Reading an antibody interface with a TetR/AcrR family regulator

Our target is a TetR/AcrR family transcriptional regulator C-terminal domain-containing protein from Rhizobium leguminosarum.

The target sequence: MDPLETLVHVAPILLSMLLGDKAISLNRAAAADESGELGATIAAAGRDSVFPLIEKMIGRGLETAALAAPPAGVAAEWFLSLLIGDLQIRRVNRTLPEPSDENIRARAAAAMSAFGKLCGA

The starting antibody Fv: VH: QVQLQESGPGLVKPSETLSLTCTVSGGSGGFVLWSWIRQPPGKGLEWIGYIFLIGLSKYNPSLKSRVTISVDTAKNQFSLNLNSVTAADTAVYYCARSAVEDDDDSLSLIGFDVWGQGTPVTVSS VL: DIVMTQSPLSLPVTPGEPASMSCRSSQSLSDEGAPASLDWYLQKPGQSPQLLIYLASNRFSGVSDRFSGSGSGTNFTLKISRVEAEDVGVYYCMQSYQKPYTFGPGTKVDIK

Backbone model:
């Protein structure tokens, strides 16, 4: 499987989890925790666990396509920024209801498309 | 190699809570979804839900009001609680995982590639 | 919910001959240009299900090359090129395109 095609399948699952009620509740609790300990725990168990795999998919995918692109770590940060945008903040602030699976898939597809343009020509 | 084993009581009274545990052995890093799936006697399979990371879960809407899946990373376990059971909840309960597999040449999102042996649960007075 | 159907529900087979079964979904299981989110599982008598095919056509590691999956959109096929006695069991398709994930009712494969 092409690593970028795998990312097409992984991205909506990841976004759906990050925008779900429990993930948002954890982010609200972390923001209120002045010690920072909960935020560090969430980052270690979440982002730090998943980011290396996203970086690997993107790095291998960009190399296979021979695209002129930044280092894989930077490209992965670009992709996650496009995928997530401000949606978690809007969920935390209660200005966005939990998206449907259809909305999640549409957002992920748009992020993949925009990412391809950023890494092309 | 990852192995899964269900444990819990085989008999539960109506209106009580069914509680099951899945013990994970072997390596399990990366992008992994831990699922519960059930099979009523003589019938097909029904997905209950999955859990990701430190408790990010999604449930079948038909069960969402009664179900909780949780994780205990210290014990390498994840659990199913199903409240207010009826005879309709009688089934064999399976835990299963889905993951992105990293082969030298490819990364692939695999379906449910590892299953527990299943544990029968009967709901009866 | 996406409704999955399978045919035939019962499939008697003769060892050494080919076999084929179908799975259909109530809506498309793929977005533009992406593989369909469709898996095939075998549940042998008295055992847990085991993965055969993922994303419609990818054979899982260790699965015999006698098994092949194909299809797109709403119509999918699992083929066994030469049936063996160990292939007996119930074959389920499952969609993971949207939640809840749903299984078909199964095709029961038995030796004639």
């Amino acid at each position: 499987m092409d690593p970028l095609e795998t990312l097409v399948h992984v991205a909506p699952i990841l976004l759906s989890m990050l925008l779900g009620d429990k993930a948002i509740s954890l982010n609200r609790a972390a923001a209120a925790d002045e010690s920072g300990e909960l935020g560090a725990t969430i980052a270690a168990a979440g982002r730090d666990s998943v980011f290396p795999l996203i970086e690997k998919m993107i790095g291998r995918g960009l190399e296979t396509a021979a695209l002129a692109a930044p280092p894989a770590g930077v490209a992965a940060e670009w992709f996650l920024s496009l995928l997530i945008g401000d949606l978690q903040i809007r969920r935390v602030n209660r200005t966005l209801p939990e998206p449907s699976d259809e909305n999640i898939r549409a957002r992920a597809a748009a992020a993949m498309s925009a990412f391809g343009k950023l890494c092309g020509a | 190699q990852v192995q899964l084993q269900e444990s819990g009581p085989g008999l539960v009274k109506p209106s009580e809570t069914l509680s099951l545990t899945c013990t994970v052995s072997g390596g399990s890093g990366g992008f992994v979804l831990w699922s519960w799936i059930r099979q009523p006697p003589g019938k097909g399979l029904e997905w209950i839900g999955y859990i990701f990371l430190i408790g990010l879960s999604k449930y079948n809407p038909s069960l969402k009001s009664r179900v909780t899946i949780s994780v205990d990373t210290a014990k390498n376990q994840f659990s199913l609680n199903l409240n207010s059971v009826t005879a309709a909840d009688t089934a064999v309960y399976y835990c299963a995982r889905s993951a992105v597999e990293d082969d030298d040449d490819s990364l692939s999102l695999i379906g449910f590639d590892v299953w527990g042996q299943g544990t029968p649960v009967t709901v009866s007075s | 919910d996406i409704v999955m159907t399978q045919s035939p529900l019962s499939l008697p087979v003769t060892p050494g001959e080919p076999a084929s079964m179908s799975c259909r979904s109530s809506q498309s299981l793929s977005d533009e240009g992406a593989p369909a989110s469709l898996d095939w599982y075998l549940q042998k008598p008295g055992q847990s299900p085991q993965l055969l095919i993922y994303l419609a056509s990818n054979r899982f590691s260790g699965v015999s090359d006698r098994f092949s999956g194909s299809g797109s959109g709403t119509n999918f096929t699992l083929k066994i090129s030469r049936v063996e006695a160990e292939d007996v069991g119930v074959y389920y398709c499952m969609q993971s395109y949207q939640k809840p994930y749903t299984f078909g009712p199964g095709t029961k494969v038995d030796i004639k």

H: marks the heavy chain and L: the light chain, each numbered sequentially; residues without a prefix belong to the target. All the structures and outcomes we will see are computed, and none is measured in the lab.

The site is mostly helical. The heavy chain covers a hydrophobic patch including Ile13, Met17, Val50 and Leu53, bordered by Lys22, Lys56 and Arg60. The light chain lies over Met1, His9, Asp101 and Arg105. Each trial alters the current lead, initially the starting antibody.

1. The variant with H:Leu53→Ile and L:Asp31→Tyr is predicted to gain a great deal of affinity. H:Ile53 keeps the leucine's contacts with Gly46 and Val50. In CDR-L1, the aspartate only grazed Arg105, whereas the tyrosine lies against Val8, Pro12, Arg105 and Ala109, and neighbouring L:Glu32 now reaches Ala109. A ring covering this largely nonpolar surface is the likelier explanation, though neither change is tested alone. Both go forward.

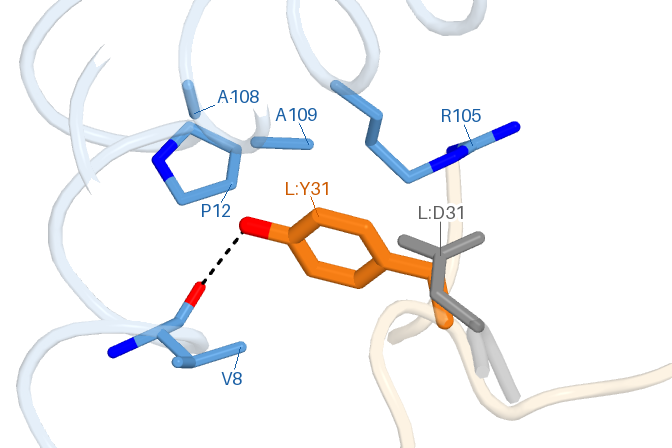
L:Asp31→Tyr beside Val8, Pro12, Arg105 and Ala109, with the old side chain gray, the new one orange and the target's residues blue. Each close-up shows one of several predicted models, with close polar atoms joined by dashes; a bond that most other predictions lack is treated as absent in the text.

2. When H:Leu56→Lys is introduced, predicted binding is greatly weakened. This CDR-H2 leucine nestles among Met17, Lys22 and Ala23; with lysine, the complex cannot be modelled reliably. Presumably the spot wants a nonpolar side chain, and a positive charge beside Lys22 may make matters worse. We keep the leucine.

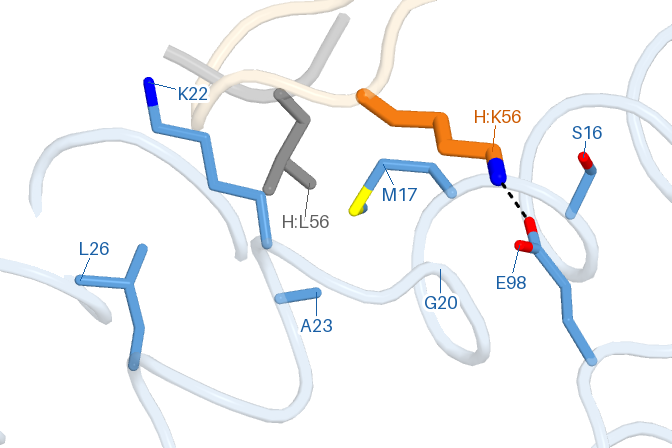
H:Leu56→Lys near Met17, Lys22 and Ala23.

3. The variant combining H:Gly30→Met, H:Ile53→Trp, H:Ser106→Phe and L:Tyr31→Glu binds far worse in the prediction. No trustworthy arrangement emerges, so we have only the old contacts. Bulk is added near Ser49, Val50 and Met1, while the ring over Pro12 and Ala109 is removed. Any of these could be responsible, and all are dropped.

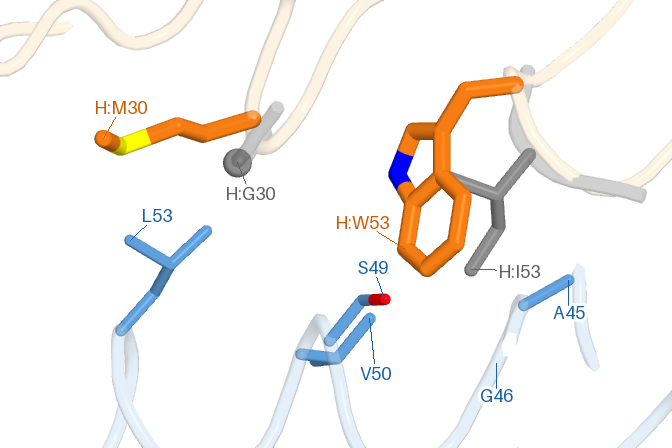
H:Ile53→Trp and H:Gly30→Met near Gly46, Ser49, Val50 and Leu53.

4. If we test H:Ile54→Leu, H:Leu107→Ile, L:Gly33→Asp and L:Tyr101→Leu together, the variant should come out ahead of the current lead. H:Leu54 trades Leu26 for Ile42, staying against Ala45 and Gly46. In CDR-H3, H:Ile107 retains the backbone hydrogen bond to Thr6 and the packing against Lys56 and Met57, and adds Arg60. Neither new light-chain residue holds a steady contact. A better hydrophobic fit may outweigh what is lost, namely the H:Gly55 bond to Lys22 and the contacts of L:Tyr31 with Val8 and Pro12. All four changes go forward, with the credit undivided.

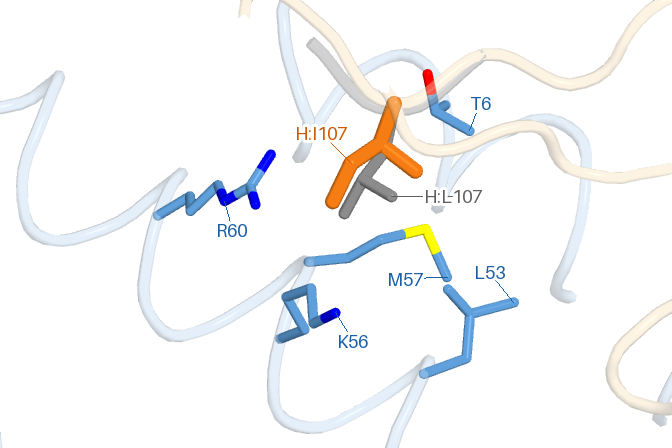
H:Leu107→Ile among Thr6, Lys56, Met57 and Arg60.

5. What H:Phe52→Ser, H:Ile53→Trp, L:Gln98→Glu and L:Lys99→Gln do, basically, is cut predicted binding sharply. The tryptophan reaches Met17 and Val50 and hydrogen-bonds to Ser49, but the serine offers Met17 much less surface than the ring did. In CDR-L3, L:Gln99 loses the salt bridge to Asp101 and the bond to Ser16, while L:Glu98 puts a negative charge beside Asp101. Lost packing and repulsion are both plausible causes. The current lead stands.

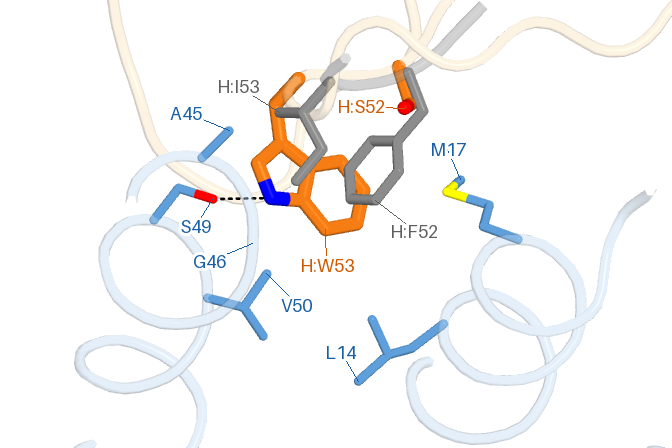
H:Ile53→Trp and H:Phe52→Ser around Met17, Ser49 and Val50.

6. The H:Lys58→Gln variant is expected to keep about the affinity of the current lead. Glutamine preserves the hydrogen bond to the Ser16 backbone and the contact with Met17, but gives up the salt bridge to Glu98. That bridge therefore seems dispensable, as exposed charge pairs often are. With nothing gained, lysine stays.

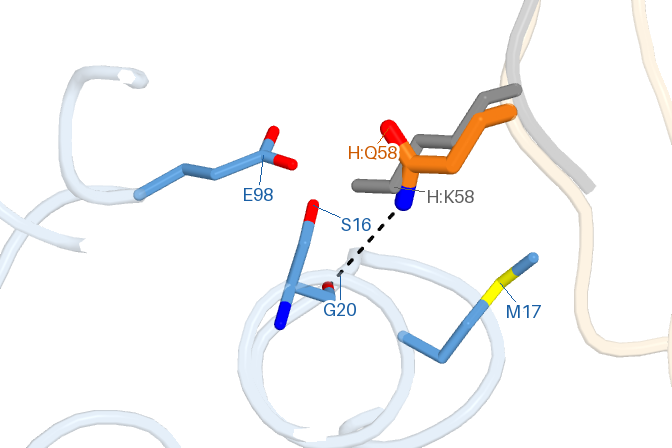
H:Lys58→Gln near Ser16, Met17 and Glu98.

7. With H:Gly55→Asp and H:Ile107→Tyr introduced, modelled binding is weakened. The aspartate, like the glycine, only skims Kys-side surface at Lys22 and makes no salt bridge. The tyrosine spreads onto Met1, Pro3 and Leu53, but H:Asp102 loses its salt bridge to Arg60. A wider footprint may thus cost a useful neighbouring interaction, or the loop may need its glycine. Neither change is kept.

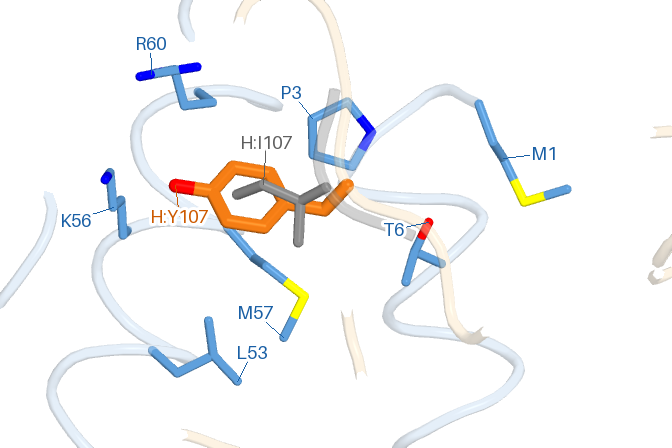
H:Ile107→Tyr among Met1, Pro3, Thr6, Leu53, Lys56, Met57 and Arg60.

8. The variant with H:Gly55→Tyr and H:Asp103→Asn is computed to bind far worse. The tyrosine finds no stable partner, and adjacent H:Leu54 loses Ile42. H:Asn103 gains a backbone hydrogen bond to Arg60 but removes a negative charge near it, and L:Ser37 loses its bond to His9. Glycine permits backbone shapes that other residues resist, so CDR-H2 may be strained, although the changes are not separated. We discard both.

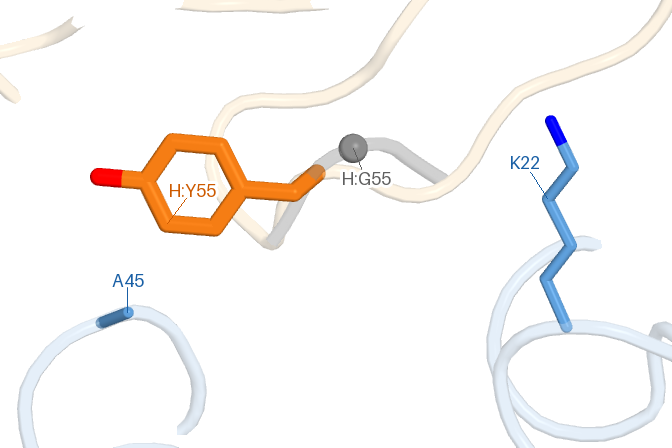
H:Gly55→Tyr near Lys22 and Ala45.

9. Tested alone, L:Gln27→Tyr should come out level with the current lead. Neither side chain holds on to the target, which suggests that a ring in CDR-L1 helps only where it has a surface to cover. Glutamine remains.

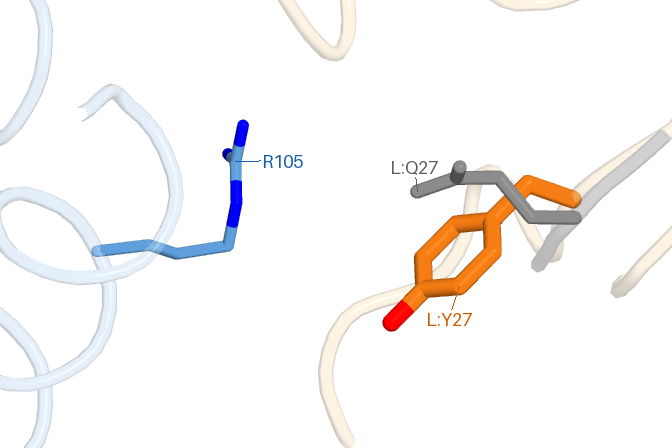
L:Gln27→Tyr, shown with Arg105.

10. The predicted effect of H:Leu33→Ile, H:Leu56→Gln, H:Asp102→Gln and H:Ser106→Leu is to reduce binding drastically. The modelled complex is too uncertain to read. These changes reshape the residue against Ile13, make position 56 polar, remove the charge paired with Lys56 and Arg60, and enlarge a serine near Met1. Trial 2 makes position 56 a suspect, but not the only one. None is retained.

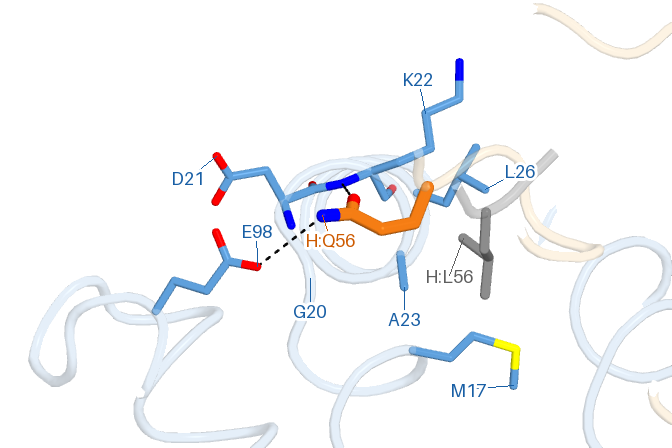
H:Leu56→Gln near Met17, Lys22 and Ala23.

11. The variant with H:Leu56→Asn and H:Leu109→Val is expected to lose much affinity. Asparagine hydrogen-bonds to the Met17 backbone and still touches Lys22, but no longer packs against Met17 or Ala23. The shorter valine leaves His9 and just brushes Thr6, and H:Tyr50 also loses Met17. The new hydrogen bond apparently cannot pay for the lost packing. Both leucines stay.

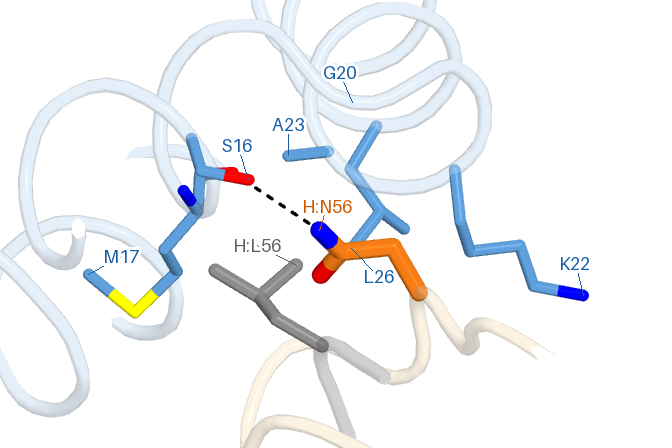
H:Leu56→Asn near Met17, Lys22 and Ala23.

12. When H:Leu33→Phe and L:Ala34→Met are introduced, predicted binding is much weakened. Each touches more of the target: the phenylalanine adds Met17 to Ile13, and the methionine presses against Glu5, Val8 and His9, where alanine sat lightly. Yet H:Phe31 loses Ile13, and L:Ser37 loses its bond to His9. The larger side chains may be crowding out their neighbours. We keep neither.

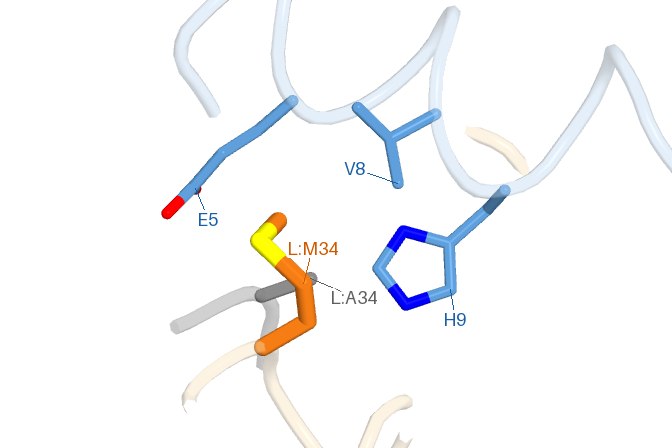
L:Ala34→Met against Glu5, Val8 and His9.

13. The variant with H:Leu54→Ile and L:Tyr31→Asp binds worse in the model. Both changes restore starting residues. The isoleucine returns to Leu26 at the expense of Ile42 and Gly46, and the aspartate abandons Ala109, only grazing Arg105. This fits our reading of trials 1 and 4, without telling us which reversal costs more. The current lead is unchanged.

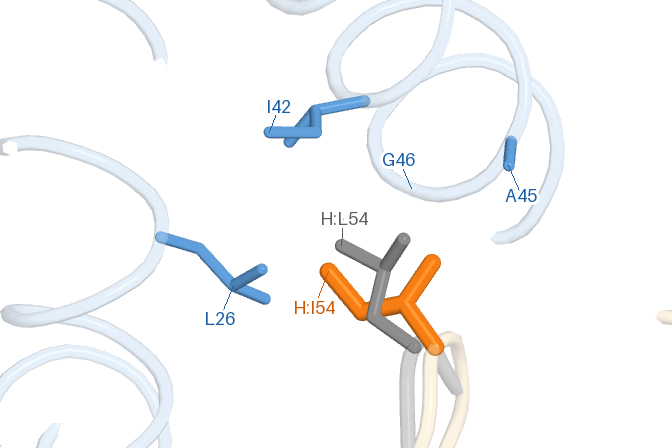
H:Leu54→Ile among Leu26, Ile42, Ala45 and Gly46.

14. If L:Asn58→Phe is tested, it should come out about even with the current lead. In CDR-L2, the ring turns a glancing contact with Met1 into real packing. Chain ends tend to be mobile, which may be why this earns nothing. Asparagine is retained.

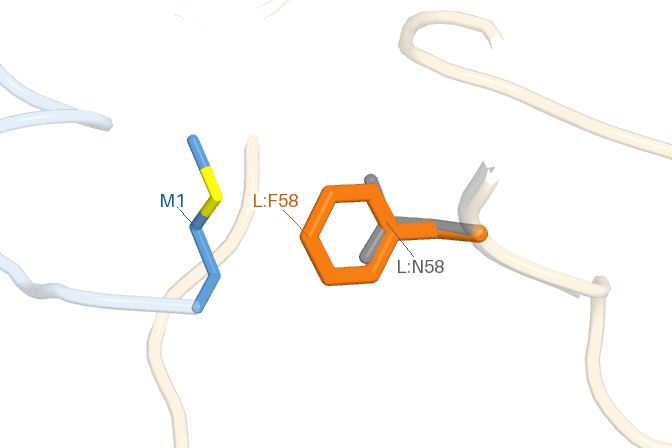
L:Asn58→Phe beside Met1.

15. Together, H:Val100→Ile, H:Asp102→Tyr, L:Tyr31→Phe and L:Gln98→Asp reduce predicted binding. The isoleucine adds Val10 and Met57, and the phenylalanine covers Arg105 and Ala109. However, H:Tyr102 replaces the salt bridges to Lys56 and Arg60 with packing against Leu53 and Lys56. L:Asp98 pairs with Arg105 but sits close to the like-charged Asp101. Poorer charge matching may outweigh the extra packing, and the set is dropped.

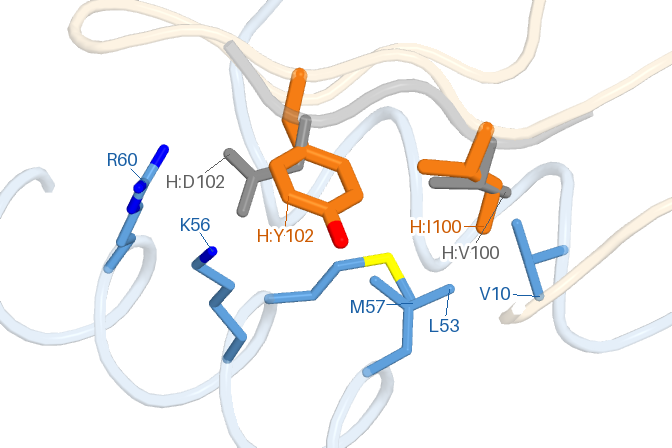
H:Val100→Ile and H:Asp102→Tyr near Val10, Leu53, Lys56, Met57 and Arg60.

16. The variant with H:Leu109→Phe and L:Lys99→Ile is predicted to hold roughly the affinity of the current lead. The ring shifts from His9 to Ile13, which H:Leu33 loses. The isoleucine gives up the lysine's bonds to Ser16 and Asp101, while H:Lys58 gains a hydrogen bond to Ser16. Either the lysine is less important than it looks or the changes offset each other. Neither goes forward.

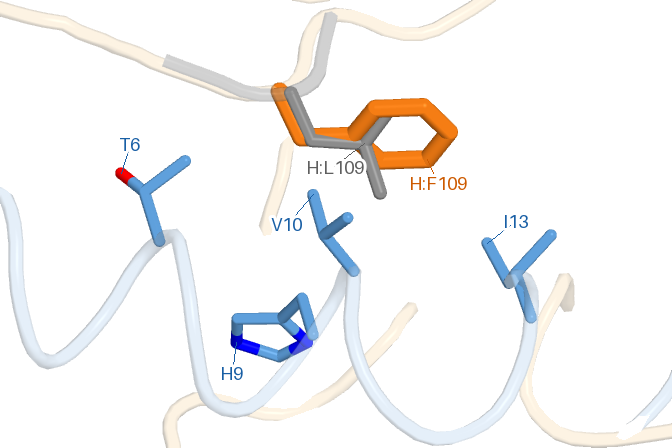
H:Leu109→Phe near Thr6, His9, Val10 and Ile13.

17. When L:Ser30→Asp is introduced, predicted binding is improved. Neither residue makes a lasting contact with the target, so direct contacts do not explain the gain. Next door, L:Tyr31 recovers Val8, and farther off H:Phe52 gains Val50 while H:Ile53 and H:Leu54 lose Gly46. The aspartate may help position CDR-L1, though that is a guess. This change is kept.

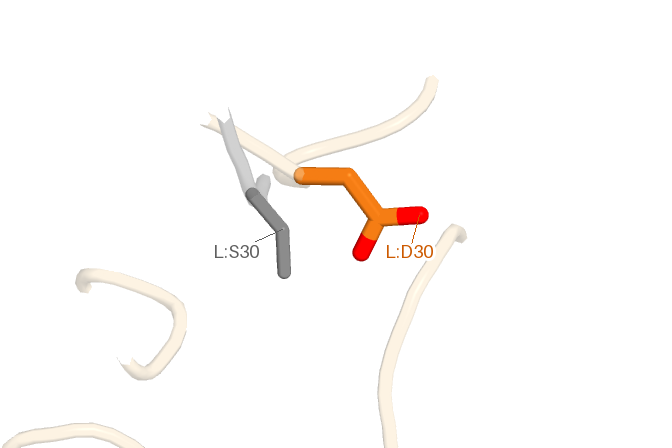
L:Ser30→Asp, with no target residue close enough to be drawn.

That gives us the best design overall, carrying H:Leu53→Ile, H:Ile54→Leu, H:Leu107→Ile, L:Ser30→Asp, L:Asp31→Tyr, L:Gly33→Asp and L:Tyr101→Leu. It is predicted to bind far better than the start, with a confidently modelled interface.

The final sequences: VH: QVQLQESGPGLVKPSETLSLTCTVSGGSGGFVLWSWIRQPPGKGLEWIGYIFILGLSKYNPSLKSRVTISVDTAKNQFSLNLNSVTAADTAVYYCARSAVEDDDDSISLIGFDVWGQGTPVTVSS VL: DIVMTQSPLSLPVTPGEPASMSCRSSQSLDYEDAPASLDWYLQKPGQSPQLLIYLASNRFSGVSDRFSGSGSGTNFTLKISRVEAEDVGVYYCMQSYQKPLTFGPGTKVDIK

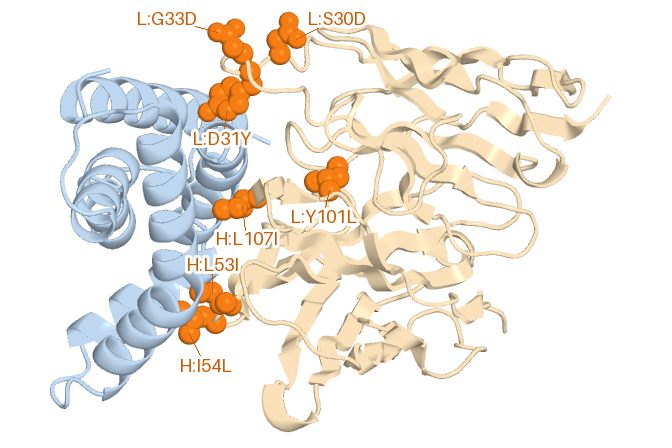
The whole final complex, with the target pale blue, the binder pale orange and the side chains that differ from the start as orange spheres.

So what does this target want? The predictions favor a closely fitted hydrophobic heavy-chain surface: H:Phe31 and H:Leu33 on Ile13, H:Tyr50 and H:Phe52 on Met17, and medium aliphatic residues at H:53, H:54 and H:107. The clearest preference is for leucine at H:56, among Met17, Lys22 and Ala23. On the light chain, they favor tyrosine at L:31, covering Val8, Pro12, Arg105 and Ala109, with aspartate beside it at L:30. An acid at H:102, facing Lys56 and Arg60, looks worth keeping, while the salt bridges of H:Lys58 and L:Lys99 appear more negotiable.

The predictions argue against polar or charged residues at H:56. Less firmly, since these changes came in groups, they discourage replacing H:Gly55, adding bulk at H:33, H:53 or L:34, and putting an acid at L:98 beside Asp101. Here, touching more of the target is no guarantee of better predicted binding.